How do you grip a surface where greasy side chains sit right beside charged ones? A binder has to cover the hydrocarbon while leaving the polar groups a partner or a way out to water. That is our problem on this VOC family protein from Paenibacillus, and our binder is a nanobody.

The target sequence: MLVKGFNHLTINVKNLDKSLDFYTQILGLMIRHKGNKDPYLEWGTAWICLVEQENYSENIERKLGFDHIAFYIEEEYFMDAVKVLQENEVHIVRGPIQRGLGWTINFLDPDGIQLELHTSNLEERMKIWK

The starting nanobody: QVQLQESGGGLVQAGGSLRLSCAASGQTYIINSMGWFRQAPGKEREFVALIMLRRGNTYYADSVQGRFTISRDNAETTVYLQMNSLKPEDTAVYYCAAGGGIMFRNPRAYDYWGQGTQVTVSS

Backbone model:
């Protein structure tokens, strides 16, 4: 009856091999199902689907809609993550930067989808946000 | 599904060297990186080293930096840990693991594990 939370994210990607390299080799997601055009990936408790759409147009203009998605990472591993992103020349949008009691870093996947790693949660944010 | 098999453990005197091997089999295309953890009696399993299988980047625990080298063969099916200048505190069961990525120090980020191989460094 009650909604139990986020279930999964589906991302359209232009080149599946390039995206699989990014998500599995750099970020460390595990392949749970390898389809021809639609693999299922797992990152902690998150389920992420990639769907190859060779003919979709890239959108470099700002539009109303989806901006980014953030994932939780424990603070003790945050700087390791930053190091990996930097050493693999991932496009960093902003960060590492402290936001309240937490740290964040925002970066792009190969198709310009913005991802964020965040060490804090809403409860902690609300304690200091005025 | 992936299986990992370690080999190369043993007894060595302080200052000596040892090379561990980890062979992966099964659906090896699903693993992104391979690495090593170790566990001494009464302690938690700790990160030692990781290599990204396609990109070749390597990461080391501070305690082994400059003494240990992780590498892989050209077929990407076997990963090695060359351990030089061994110290008694390197004594542990060494485990091969697959996974990690940006969470490379966290054992819970690894989905596949070997059985472990004992390394004992005598003074």
């Amino acid at each position: 009856m009650l909604v139990k939370g986020f279930n999964h994210l589906t991302i359209n990607v232009k080149n599946l091999d390039k995206s699989l390299d990014f998500y599995t080799q750099i970020l460390g997601l595990m392949i749970r199902h390898k389809g021809n055009k639609d693999p299922y990936l797992e990152w902690g408790t998150a389920w992420i689907c990639l769907v190859e759409q060779e003919n979709y147009s890239e959108n470099i203009e700002r539009k109303l809609g989806f901006d980014h998605i953030a994932f939780y990472i424990e603070e003790e591993y945050f700087m390791d993550a930053v190091k990996v992103l930097q050493e693999n020349e991932v496009h960093i949008v902003r960060g590492p930067i402290q936001r309240g009691l937490g740290w964040t870093i925002n970066f792009l996947d190969p198709d310009g989808i913005q991802l964020e790693l965040h060490t804090s949660n809403l409860e902690e944010r609300m304690k200091i946000w005025k | 599904q992936v299986q990992l098999q370690e080999s190369g453990g043993g007894l060595v005197q302080a200052g000596g060297s040892l090379r561990l091997s980890c062979a992966a089999s099964g659906q090896t295309y699903i693993i992104n990186s391979m690495g090593w953890f170790r566990q001494a009696p009464g302690k938690e399993r700790e990160f030692v080293a990781l290599i990204m299988l396609r990109r070749g980047n390597t990461y080391y625990a501070d305690s082994v930096q400059g003494r240990f080298t992780i590498s892989r063969d050209n077929a990407e099916t076997t990963v090695y840990l060359q351990m030089n200048s061994l110290k008694p505190e390197d004594t542990a069961v060494y485990y091969c693991a697959a996974g990690g990525g940006i969470m490379f120090r966290n054992p819970r980020a690894y989905d596949y594990w070997g059985q472990g191989t004992q390394v004992t460094v005598s003074s």

Numbering runs sequentially along each chain, with no antibody scheme. Every structure here is computed, and every verdict on binding comes from a prediction of the interface, not a measurement.

At the outset, the nanobody's CDR3 sets I102 among the target's L27, W43, A81, V84 and L117, while CDR1 and CDR2 gather around the target's T24 and Q25. We compare each mutant with the parent sequence, meaning the best design so far.

We begin in CDR2 with L53Y, and the modelled interface deteriorates. The leucine only grazes the target's Q25, whereas the tyrosine hydrogen-bonds to it through the backbone. Other contacts shift both ways, and the binder's Y59 and I102 lose touch with the target's V84 and W43, respectively. Perhaps the larger ring unsettles the fit. We keep the leucine.

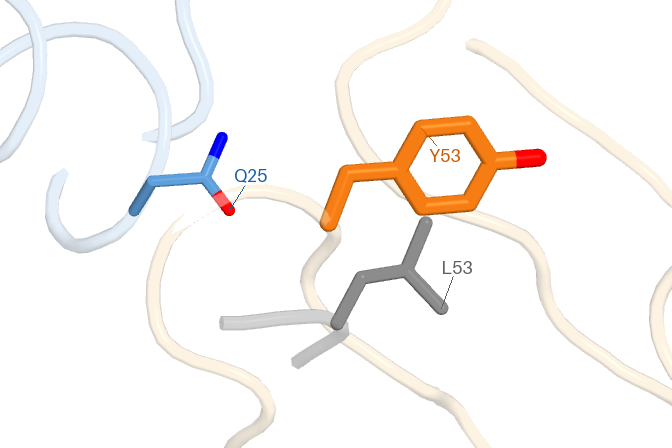
L53Y beside the target's Q25, with the old side chain gray, the new one orange and target residues blue. The close-ups each come from a single predicted structure, whose polar contacts are dashed; the text goes by what most predictions agree on, which may be fewer bonds.

R105K, in CDR3, is predicted to improve binding. Lysine keeps arginine's salt bridge to the target's D80 but gives up its contact with Y77. Elsewhere, the binder's M52 gains contacts with the target's Q25 and N88. The slimmer cation may let the loops settle better, and this mutant becomes the parent sequence.

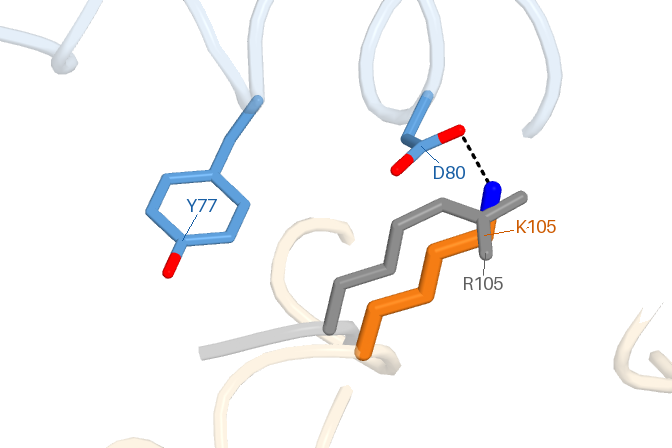
R105K with the target's Y77 and D80.

Next comes G101T, which ranks lower. Glycine sits lightly against the target's Q25 to G28 stretch. Threonine presses against I26 and G28 and hydrogen-bonds to the target backbone, but the binder's M52 loses its recent contacts. The new bonds may not repay the cost of fitting a branched residue here, so glycine stays.

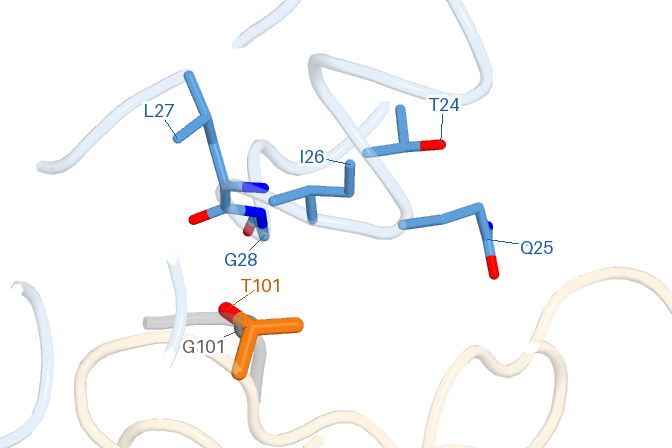
G101T with the target's T24 through G28.

With D111Y, the modelled interface improves greatly. Both residues touch the target's M30, but an aromatic ring is plausibly a much better neighbor for methionine than a carboxylate, which prefers water. The binder's N57 also gains a hydrogen bond to the target's N88. We carry Y111 forward along with K105.

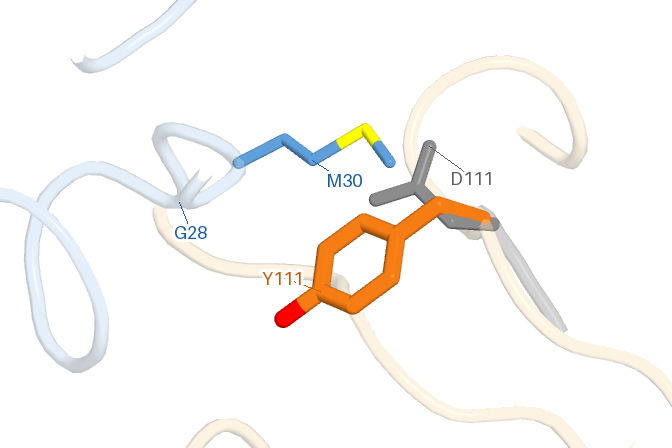
D111Y with the target's G28 and M30.

In CDR1, Y29F scores level with the parent sequence. Either ring lies against the target's K34, suggesting that the hydroxyl contributes little. A tie leaves the parent sequence in place.

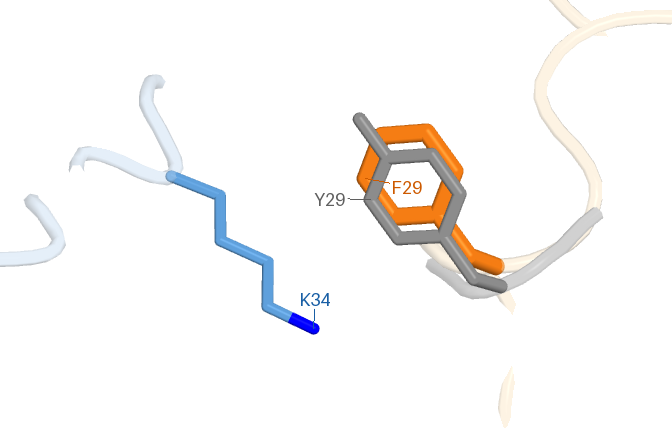
Y29F beside the target's K34.

I102V leaves the ranking about where it was. Valine keeps the backbone hydrogen bonds to the target's I26 and L27, and still touches L27, A81 and V84. It loses W43 and L117 but picks up L85. This hydrophobic pocket apparently tolerates one carbon fewer, though we stay with isoleucine.

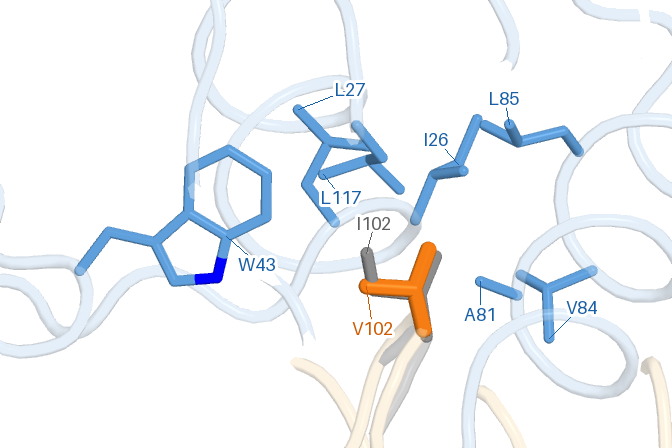
I102V among the target's L27, W43, A81, V84, L85 and L117.

N106L is predicted to impair binding. Asparagine both touches the target's Y77 and hydrogen-bonds to it, while leucine can only touch it. The binder's N57 also loses its bond to the target's N88. Those polar losses probably outweigh a new salt bridge from the binder's R54 to the target's D21, and we retain asparagine.

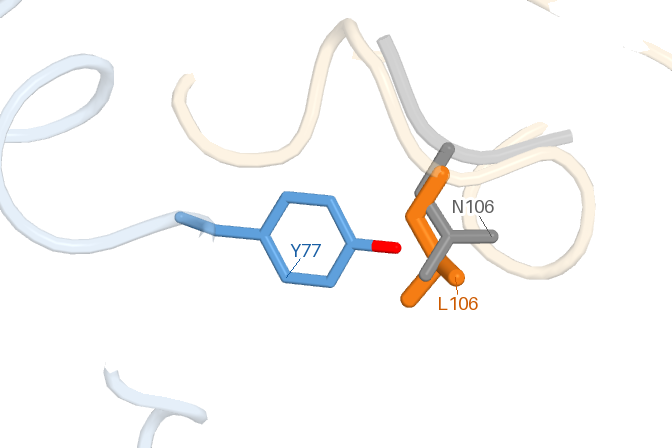
N106L beside the target's Y77.

Back in CDR2, R54K makes no appreciable difference to the prediction. Arginine hydrogen-bonds to the target's Q25 through its backbone, and lysine does the same.

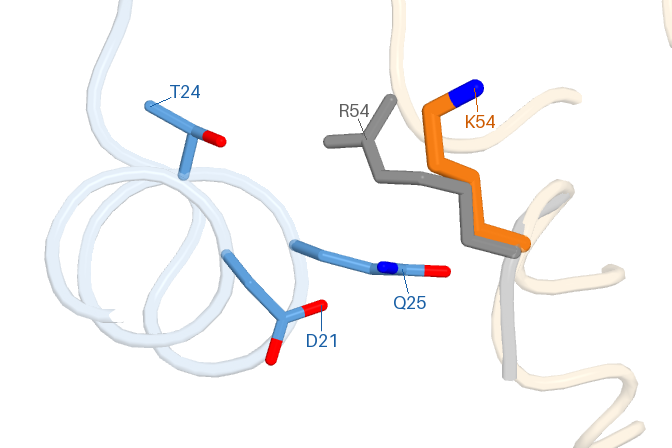
R54K near the target's D21, T24 and Q25.

What about removing that charge with R54T? The mutant ranks alongside the parent sequence. The backbone bond to the target's Q25 survives, although the binder's N32 slips off the target's T24. Together, these mutants suggest that position 54 works mainly through its backbone. We adopt neither.

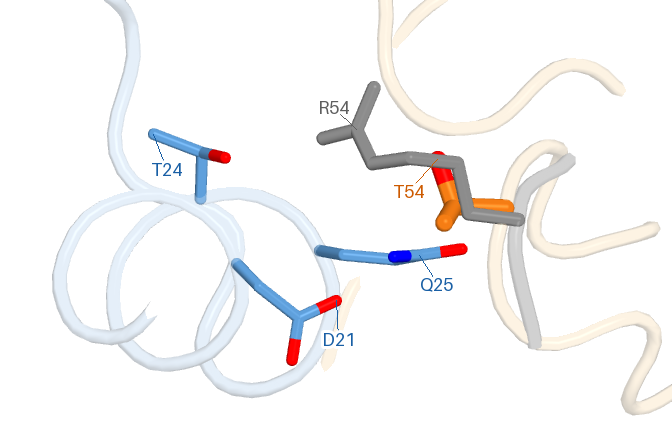
R54T near the target's D21, T24 and Q25.

F104K, in CDR3, scores far below the parent sequence. Phenylalanine lies across the target's D80 and V84. With lysine, the nanobody cannot be placed reliably, so we have no new contacts to read. A cation might look attractive near aspartate, but the ring's broad nonpolar cover over valine probably matters more. Phenylalanine stays.

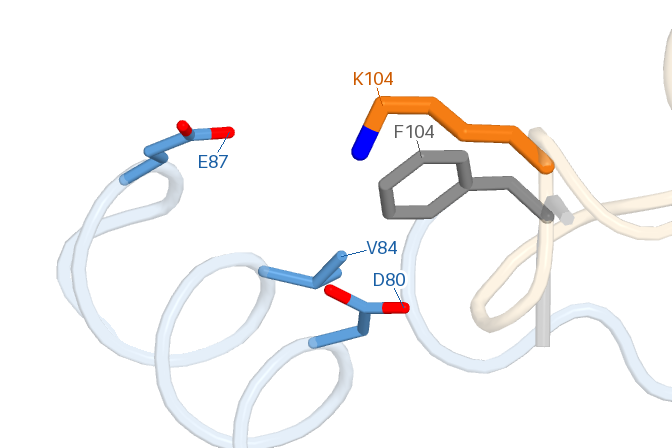
F104K with the target's D80, V84 and E87.

With G100A, the modelled interface deteriorates sharply. Glycine skims the target's L27 and G28, and alanine skims only G28. Over in CDR2, M52 loses the target's N88 and R55 loses its backbone bond to the target's Q25. These shifts hardly explain so large a drop, but CDR3 may need a backbone shape that glycine adopts most easily. We keep it.

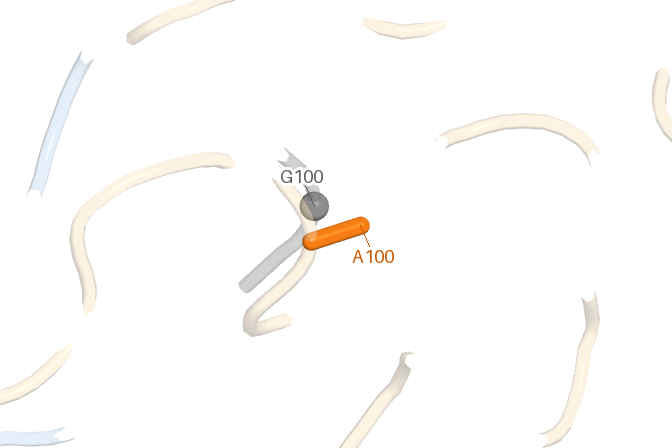
G100A, with no target residue near enough to be drawn.

I30R, in CDR1, is predicted to leave binding essentially unchanged. The isoleucine rests against the target's I31, while arginine hydrogen-bonds to that residue's backbone. It looks like an even trade, and the parent sequence stands.

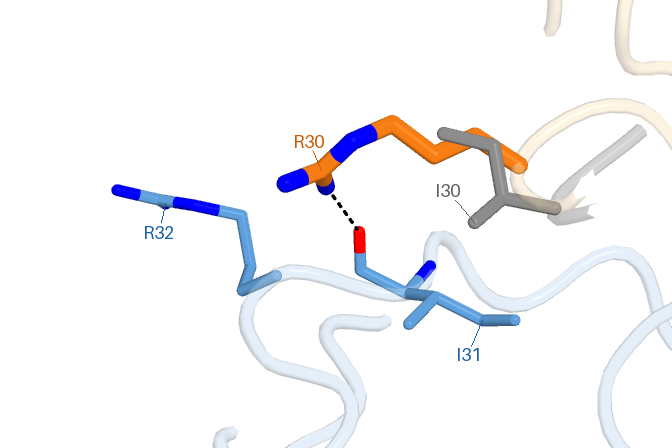
I30R with the target's I31 and R32.

Now M103V, in CDR3, which ranks lower. Methionine and valine both touch the target's I73 and Y77, so the contacts alone don't explain the result. A short side chain that branches next to the backbone may simply fit less comfortably, and we set it aside.

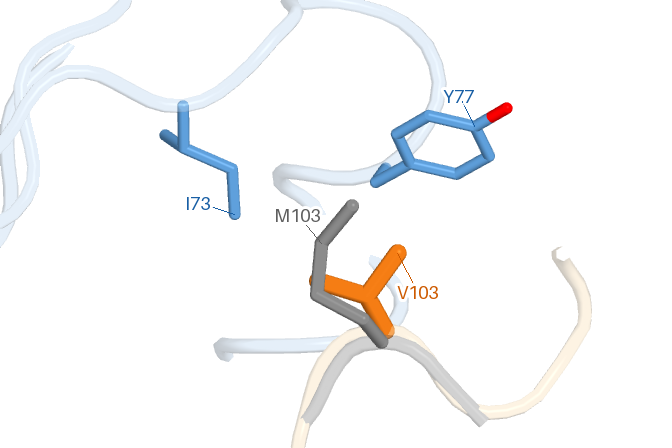
M103V with the target's I73 and Y77.

At the same position, M103Q scores above the parent sequence. Glutamine holds on to the target's I73 but releases Y77. The binder's K105 now meets that ring, and its N106 no longer hydrogen-bonds to it. Glutamine resembles methionine in reach and flexibility, so these features may matter more than hydrophobicity, though the reason for the gain is uncertain. Q103 joins the parent sequence.

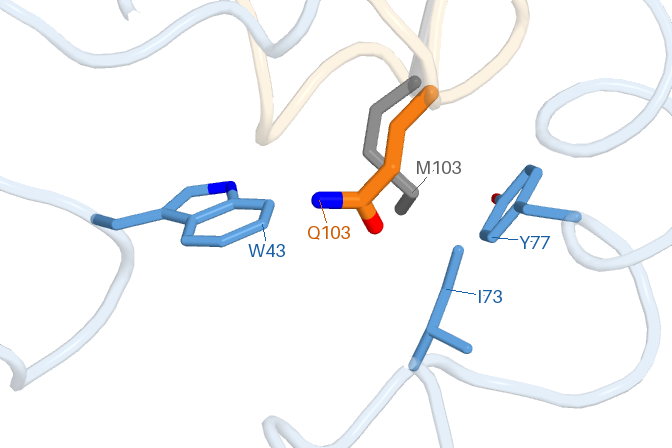
M103Q with the target's W43, I73 and Y77.

I102W is predicted to impair binding severely. Isoleucine nestles among the target's L27, W43, A81, V84, L85 and L117, with backbone bonds to I26, L27 and A81. Tryptophan yields no trustworthy model of the complex. Since valine was tolerated, the likely problem is that an indole is too big for the pocket. Isoleucine remains.

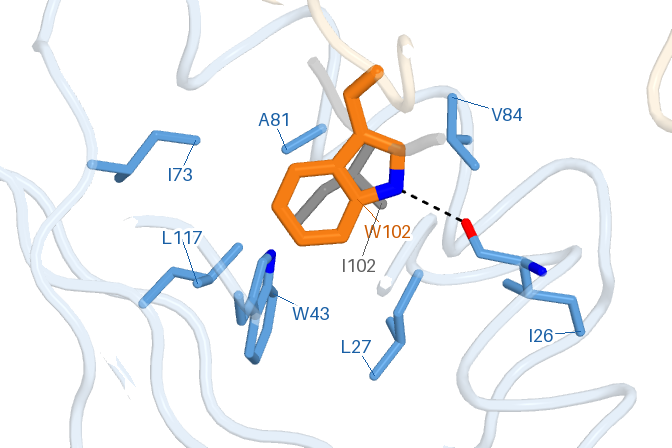
I102W among the target's I26, L27, W43, I73, A81, V84 and L117.

For N57H, in CDR2, the modelled interface holds steady. Histidine preserves asparagine's hydrogen bond to the target's N88 and also leans against that residue. Either polar side chain seems adequate, so we leave the asparagine.

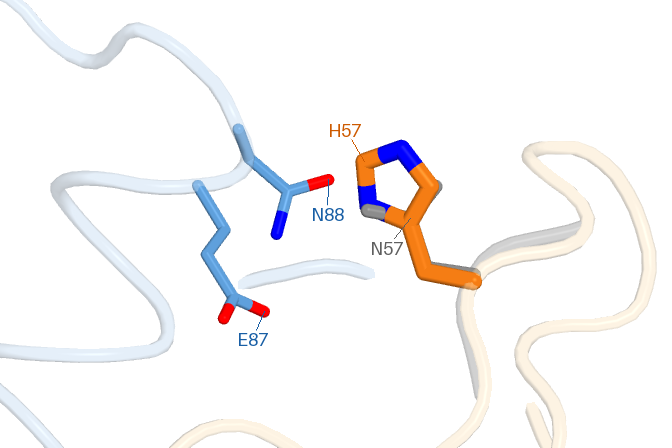
N57H with the target's E87 and N88.

M52L ranks about even with the parent sequence. Leucine takes over methionine's contact with the target's Q25, while the binder's N57 loses its bond to the target's N88. That bond appears dispensable in this setting, and we keep methionine.

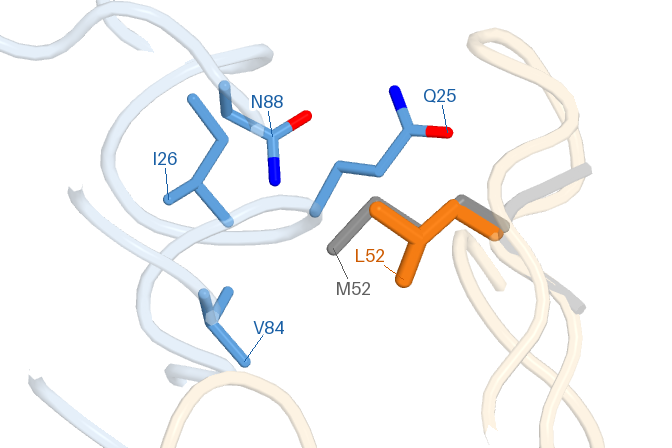
M52L with the target's Q25, I26, V84 and N88.

Our best design, then, combines R105K, D111Y and M103Q, all in CDR3. It ranks far higher than the starting nanobody, and its interface is predicted with confidence.

The final sequence: QVQLQESGGGLVQAGGSLRLSCAASGQTYIINSMGWFRQAPGKEREFVALIMLRRGNTYYADSVQGRFTISRDNAETTVYLQMNSLKPEDTAVYYCAAGGGIQFKNPRAYYYWGQGTQVTVSS

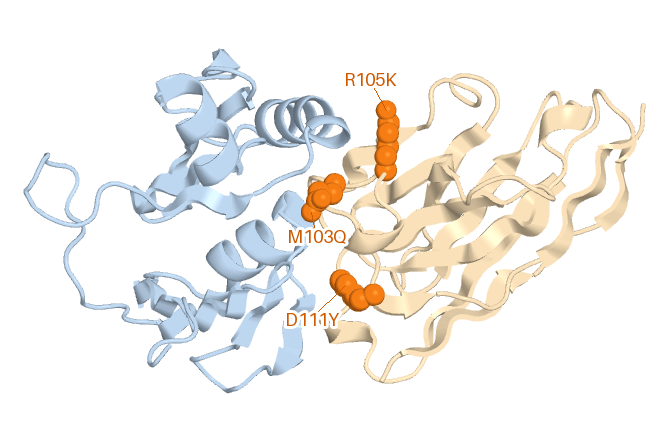
The final complex, with the target pale blue, the binder pale orange and side chains that differ from the start shown as orange spheres.

So what does this target want? The predictions favor a compact aliphatic residue at binder position 102, filling the pocket around the target's L27, A81 and V84, with phenylalanine at 104 covering V84. They strongly prefer tyrosine to aspartate at 111, against the target's M30. Around these, they favor lysine at 105 for the target's D80, flexible glutamine at 103 beside its I73, and asparagine over leucine at 106 beside its Y77.

CDR2 supplies backbone hydrogen bonds to the target's Q25, and the substitutions tried at binder positions 29, 30, 52, 54 and 57 are tolerated. The predictions argue against tyrosine at 53, valine at 103 and threonine in place of glycine at 101. Above all, they favor keeping glycine at 100, tryptophan out of the pocket at 102, and lysine away from 104.